# A minibinder against a gamma-butyrobetaine hydroxylase-like domain

The starting design was a 74-residue minibinder that rested two helices on its target and ran an extended tail along one of the target's strands. The target was a gamma-butyrobetaine hydroxylase-like N-terminal domain-containing protein from Pseudomonadota, possibly just one domain of it.

Target sequence: MPYPTDITLKKASRRLLISFDDGQTFDYSCEFLRVYSQSAEVTGHAPGQEKLQLDKQDVGIEAISPVGNYAIRLHFDDGHDSGLYTWERLYELGQNYQACWVDYLRRVMRAGHSHPDLTRLKKEAGK

Starting design: SERLYRLVFEFLEGKLNFEEKEELHRLIFEELKREDISPEAREFLIDVAEDATREMEKEQGKPLVPLSIEGENQ

The predicted pose of the binder on its target:
Amino acid sequence: MPYPTDITLKKASRRLLISFDDGQTFDYSCEFLRVYSQSAEVTGHAPGQEKLQLDKQDVGIEAISPVGNYAIRLHFDDGHDSGLYTWERLYELGQNYQACWVDYLRRVMRAGHSHPDLTRLKKEAGK
Amino acid sequence: SERLYRLVFEFLEGKLNFEEKEELHRLIFEELKREDISPEAREFLIDVAEDATREMEKEQGKPLVPLSIEGENQ
Repeated sequence: MPYPTDITLKKASRRLLISFDDGQTFDYSCEFLRVYSQSAEVTGHAPGQEKLQLDKQDVGIEAISPVGNYAIRLHFDDGHDSGLYTWERLYELGQNYQACWVDYLRRVMRAGHSHPDLTRLKKEAGK
Repeated sequence: SERLYRLVFEFLEGKLNFEEKEELHRLIFEELKREDISPEAREFLIDVAEDATREMEKEQGKPLVPLSIEGENQ
């Protein structure tokens, strides 16, 4: 199990950087962490009840609360503070960051909503 | 699970030492792996674990994790 050697919140850029003891460093946007929060609000109460999170582009992290030597709880400035992020989960999200982000954008598009990243990709594809 | 509930009650009564809080964390995170845990039980156990963490940090005089926050003055 990788263990974090550094956790740095960059409030101005709304990014969280985590270095692990295997030498990897992952860079997560606050939006990414917010839309992939493991909480009842996001994952629902049962498998298959996941709730698409929208309009979180400007969400930042206000505070970080350690939970033992196992996890952090992230307190977002939109009032969401129920998400728990274990070291295992953060490592998994970091390794799969681009795939997760593409999957999120696909879900936004299929639900009929917009996102700045989708708008940019559509303009580029229109070329 | 019987020992988990015992430690939770003792923690709420202010009776756990540092090592017992470490055990409490271990048992809570084992319980959180259950797929059938109710959302209410999950939130309660996370709150207990967070409170225990605060007490442990005060007892040892240093953070449990290597956390820094940048940009408050930028």

From the binder's second helix, His25 and Phe29 covered the surface around target Tyr70, with Phe29 also reaching target Leu84. The third helix surrounded target Arg73 with Ile46 and three acidic residues, Glu43, Asp47 and Glu50, while binder Thr53 and Leu64 met target Gly68. Binder residues 66 to 70 then paired, backbone to backbone, with target Ile7, Leu9 and Lys11.

All structures and effects on binding were computed by structure prediction, and none was measured. Each mutant was made from, and compared with, the best design up to that point, called the template.

## L64M

L64M, in the loop before the binder's strand, was predicted to be severely damaging. Leu64 had rested on target Gly68, but the mutant could not be placed reliably on the target. Glycine leaves its backbone exposed, and leucine may have fitted that surface better than flexible methionine, although so small a contact hardly explained so large a loss.

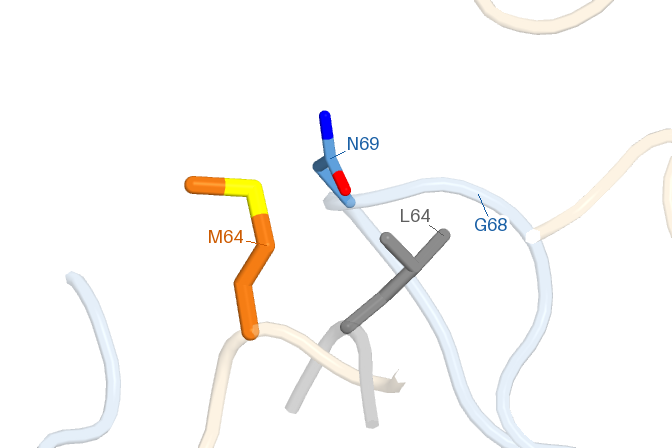
L64M beside target Gly68 and Asn69, with the old side chain gray, the new one orange and target residues blue. Only one of the repeated predictions is pictured each time, with dashes for its possible hydrogen bonds; some don't hold up in repeat predictions, and the text doesn't count them.

## P39E

With P39E in the third helix, the design scored about level with the template, and proline stayed. Pro39 had touched target His45, whereas glutamate lay against target Ala40. Neither contact appeared to offer an advantage.

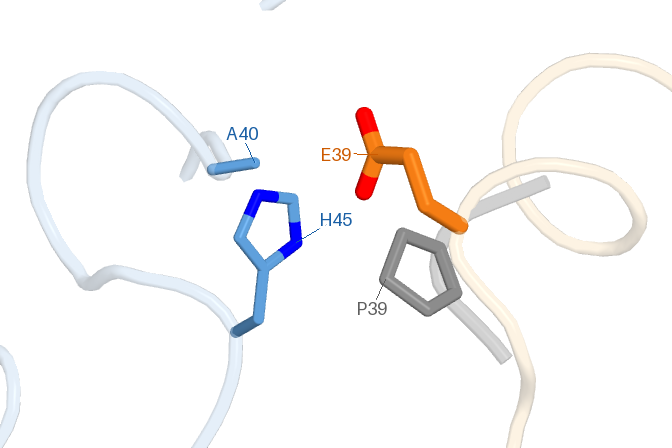
P39E with target Ala40 and His45.

## L67I

The strand change L67I ranked better and gave a new template. Isoleucine kept leucine's contacts with target Ile7 and Ile64 and added target Pro66. Side chains branched at the beta carbon suit extended backbones, so the gain may have reflected both a steadier strand and a fuller hydrophobic fit.

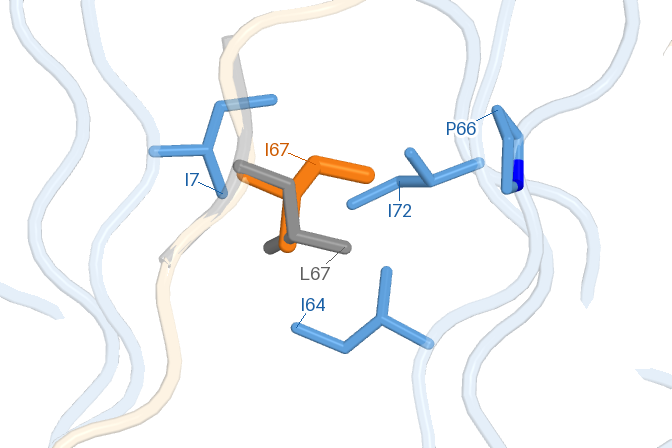
L67I among target Ile7, Ile64, Pro66 and Ile72.

## T53S

T53S, in the third helix, weakened the modelled interaction and was dropped. Serine preserved the hydrogen bond to the backbone of target Gly68 but lost the contact with target Pro66. Other contacts shifted too, and a salt bridge from binder Glu72 to target Lys11 disappeared. Threonine's methyl group probably supplied packing that a hydroxyl alone could not.

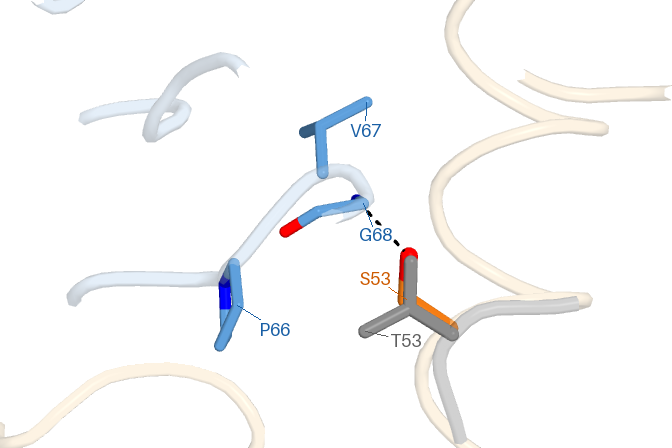
T53S beside target Pro66, Val67 and Gly68.

## H25L, E50T, G71E and E72D

Together, H25L, E50T, G71E and E72D were predicted to be advantageous, and all four entered the template. In the helices, Leu25 kept histidine's contact with target Gly68 but not with target Tyr70. Thr50 offered target Arg73 a hydrogen bond in place of a salt bridge and gave up target Val67, while binder Thr53 gained packing against target Val67 and Gly68.

In the tail, Glu71 only grazed target Lys11, where glycine had had no steady partner. Asp72 exchanged glutamate's salt bridge to that lysine for packing against target Lys10 and Ala12 and hydrogen bonds to target Ala12 and Ser13. A short carboxylate suits the exposed backbone at the start of a helix, but no single change could be credited.

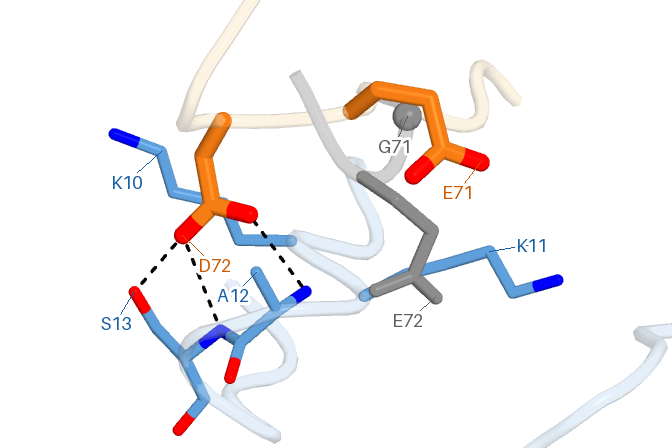
E72D and G71E near target Lys10, Lys11, Ala12 and Ser13, with the old binder laid onto the new pose.

## E43Q, T53F, L64Q and E70M

The mutant carrying E43Q, T53F, L64Q and E70M scored far below the template. No dependable arrangement of the complex emerged. Glu43 had been marginal, near target Ser82, and Glu70 had lain against target Thr8, while Thr53 and Leu64 had both met target Gly68. A bulky ring and a polar amide may have disrupted the fit around that glycine, but the causes could not be separated.

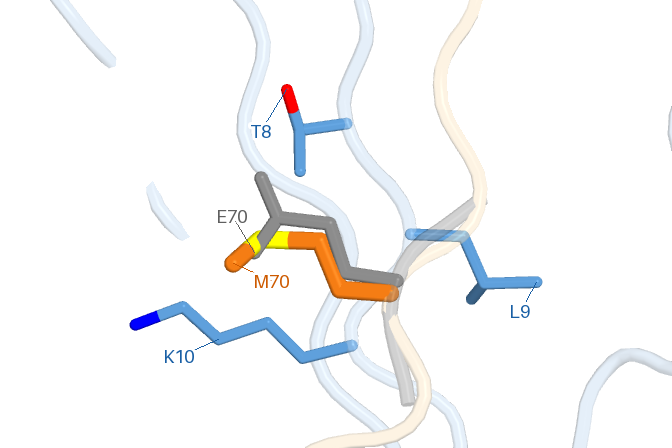
E70M with target Thr8, Leu9 and Lys10.

## R26F

R26F, in the second helix, was predicted to be tolerated, without benefit, and was not kept. Arginine and phenylalanine alike only brushed target Tyr70, so the new ring apparently found no useful stacking.

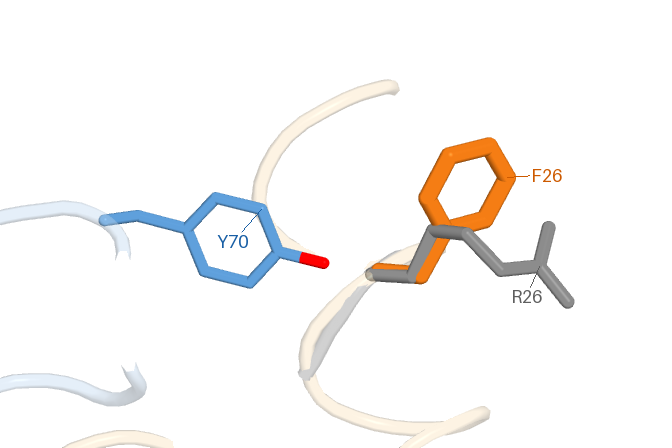
R26F near target Tyr70.

## D47Q

The third-helix change D47Q ranked worse, and aspartate remained. Its salt bridge with target Arg73 became a neutral hydrogen bond in the mutant. Since the partner was unchanged, the charge itself seemed to matter.

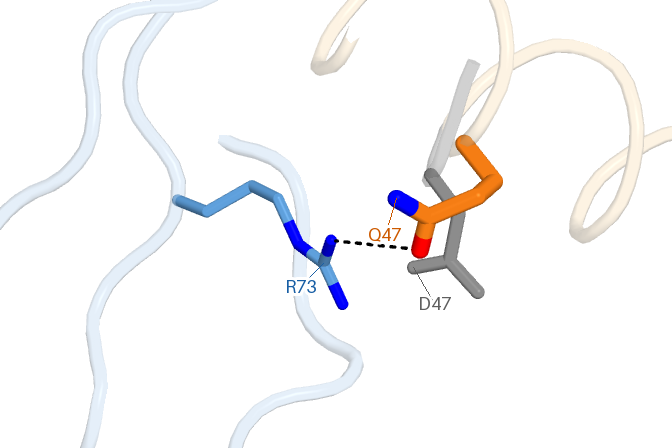
D47Q with target Arg73.

## R26E

Reversing a charge with R26E left the ranking essentially unchanged, and the template stood. Glutamate made the same glancing contact with target Tyr70 as arginine had, consistent with a position on the rim of the interface.

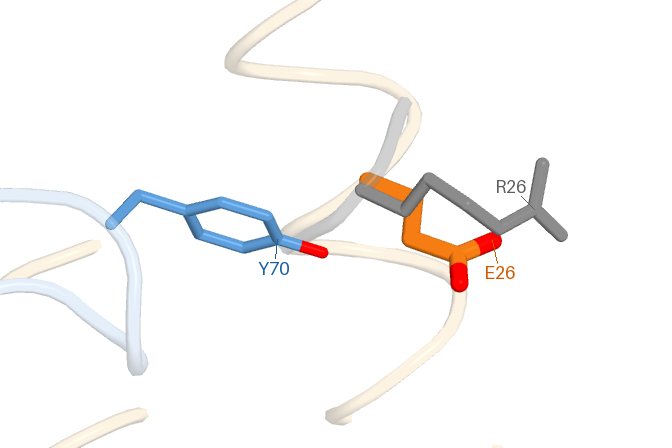
R26E near target Tyr70.

## E70P

E70P, in the binder's strand, was expected to hurt and was set aside. Proline still touched target Thr8, but the backbone hydrogen bonds to target Leu9 and Lys11 vanished, and binder Asp72 lost its bonds to target Ser13. Proline has no amide hydrogen and restricts the backbone, which probably frayed the strand pairing and the tail beyond it.

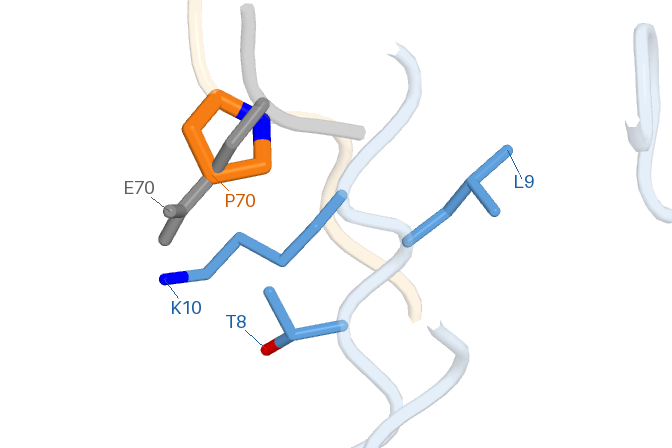
E70P beside target Thr8, Leu9 and Lys10.

## I67M, S68M, E70D and D72Q

Combining I67M, S68M, E70D and D72Q made the modelled interaction much weaker. The backbone pairing survived, and Met67 kept isoleucine's partners. However, Met68 lacked serine's hydrogen bond to target Thr8, Asp70 lay against target Lys10 instead of Thr8, and Gln72 lost all steady contact. New packing between binder Glu71 and target Lys11 did not compensate. Whichever change mattered most, the side chains appeared to contribute beyond the pairing itself.

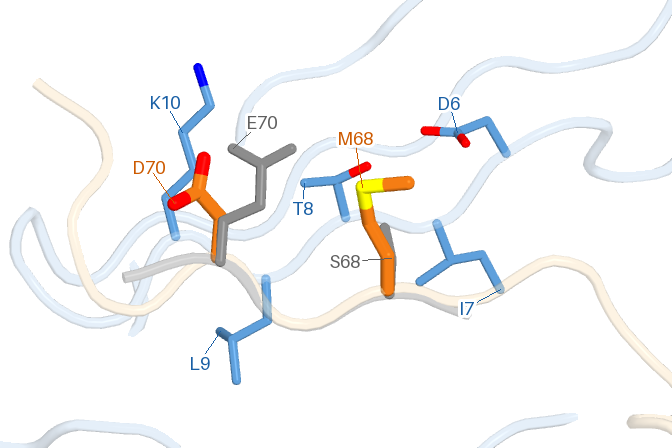
E70D and S68M along target Asp6, Ile7, Thr8, Leu9 and Lys10.

## F29H, I46L, L64I and I67Q

F29H, I46L, L64I and I67Q jointly ranked far worse. The binder's position became too uncertain to assign contacts. Polar groups had replaced Phe29, near target Tyr70 and Leu84, and Ile67, near target Ile7 and Ile64. The other two changes reshaped side chains that had rested on target Arg73, Leu84 and Gly68. Loss of hydrophobic fit was a plausible cause, though no change was isolated.

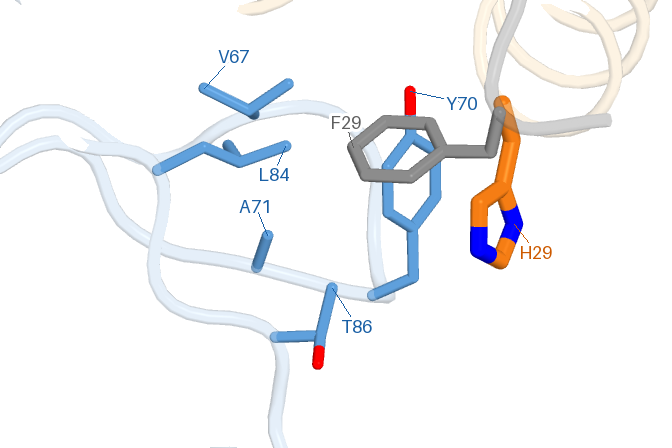
F29H among target Val67, Tyr70, Ala71, Leu84 and Thr86.

## L25Q

On its own, L25Q in the second helix was predicted to be strongly damaging. Both side chains lay against target Gly68, so the contacts did not explain the result. One possibility was the cost of partly burying an amide without a hydrogen-bond partner.

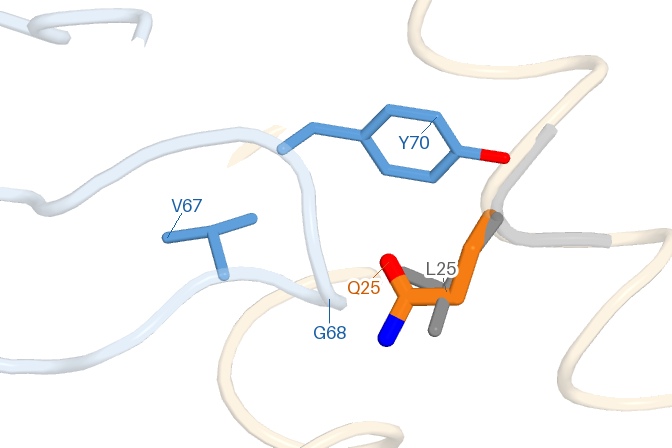
L25Q with target Val67, Gly68 and Tyr70.

## F29M

F29M scored above the template and was carried forward. Phenylalanine had touched target Val67, Tyr70, Ala71, Leu84 and Thr86, of which methionine retained only Tyr70 and Leu84. At the far end of the binder, Gln74 gained a contact with target Ala12. A flexible nonpolar chain may have let the second helix settle more comfortably, although the local contacts alone did not account for the gain.

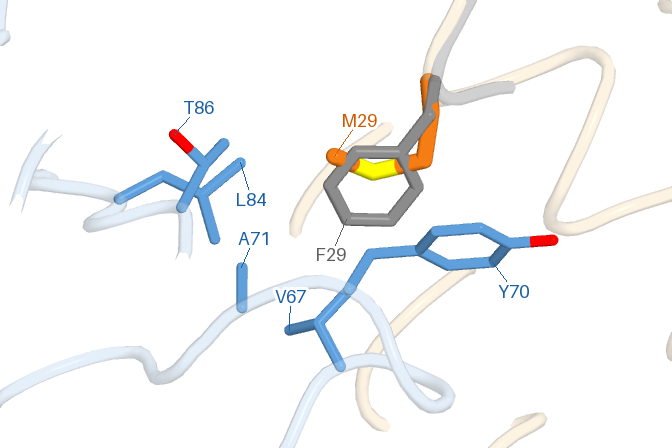
F29M among target Val67, Tyr70, Ala71, Leu84 and Thr86.

## R26F alongside Met29

Repeated on the new template, R26F made no appreciable difference to the ranking, and arginine stayed. Either residue merely skimmed target Tyr70, so removing the neighbouring ring had apparently opened no role for another.

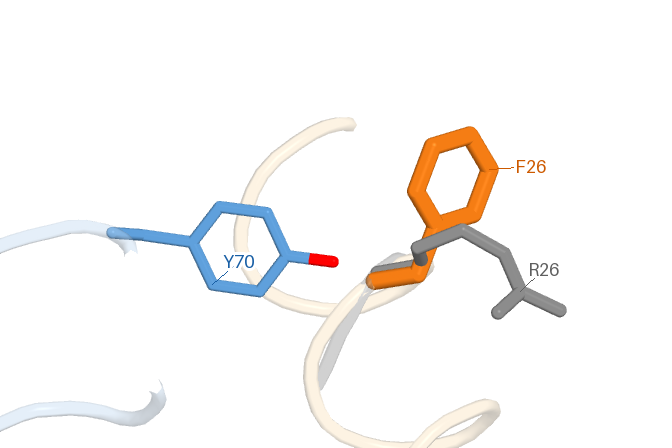
R26F beside target Tyr70.

## L64N

The loop change L64N was expected to hurt greatly and was discarded. Asparagine replaced leucine's packing against target Gly68 with a hydrogen bond to target Asn69, and the binder shifted. Binder Phe18 and Glu22 came onto target residues 68 to 70, while Met29 left target Tyr70, Pro39 left target Ala40, and Arg42 lost its bond to the backbone of target Gln38. Taken with L64M, this suggested that leucine's shape, as well as its nonpolar character, helped seat the binder.

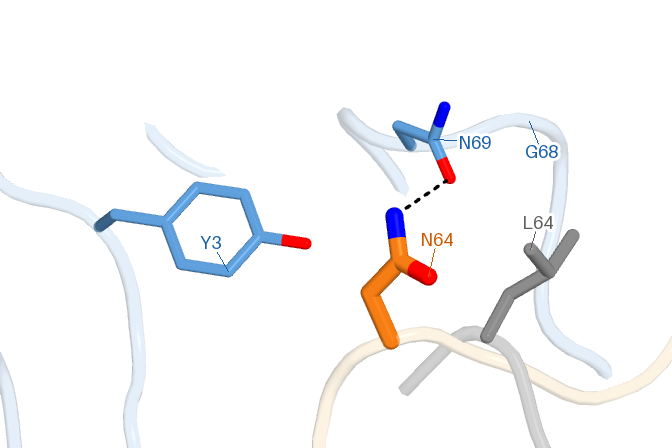
L64N with target Tyr3, Gly68 and Asn69.

## M29D

With M29D, the modelled interaction became far weaker, and methionine was retained. Aspartate still touched target Tyr70 but no longer reached target Leu84. Binder Leu25 gained a backbone hydrogen bond to that tyrosine, while binder Leu64 came away from target Gly68. A short, charged side chain was probably costly to strip of water on this largely nonpolar patch.

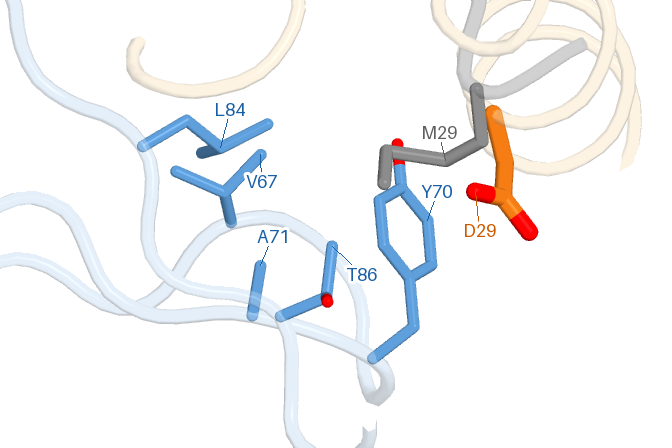
M29D among target Val67, Tyr70, Ala71, Leu84 and Thr86.

## The resulting design

The best design carried H25L, F29M, E50T, L67I, G71E and E72D. It ranked far better than the starting design, and its interface was predicted with confidence.

Final design: SERLYRLVFEFLEGKLNFEEKEELLRLIMEELKREDISPEAREFLIDVATDATREMEKEQGKPLVPISIEEDNQ

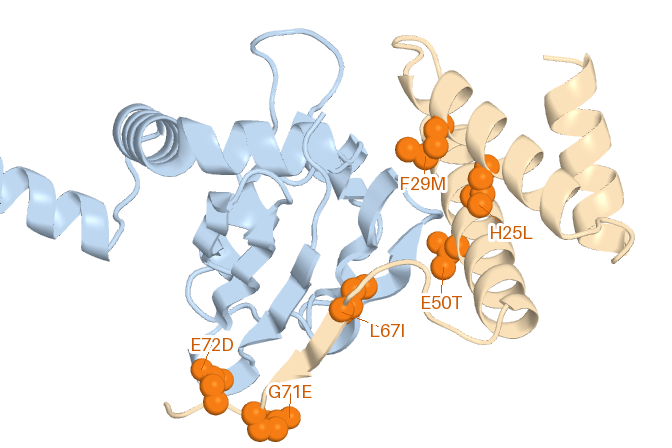
The whole final complex, with the target pale blue, the binder pale orange and side chains that differ from the start as orange spheres.

## What the target wanted

The predictions favored a binder strand paired with target residues 7 to 11, with isoleucine at binder position 67 and a backbone free to hydrogen-bond at 70. The best design also held Ser68 against target Thr8 and Asp72 against target Ala12 and Ser13, though those positions were only varied in combinations.

Around target Gly68, the preferred binder residues were leucine at 25 and 64 and threonine at 53. Position 29 called for a nonpolar side chain against target Tyr70 and Leu84, with methionine ahead of phenylalanine, and target Arg73 was better served by a negative charge at binder position 47. Binder positions 26 and 39 accepted the changes tried.

The predictions argued against glutamine at binder positions 25 and 47, aspartate at 29, serine at 53 and proline at 70. Every mutant that replaced Leu64 ranked far worse, even when the only change was to nonpolar methionine.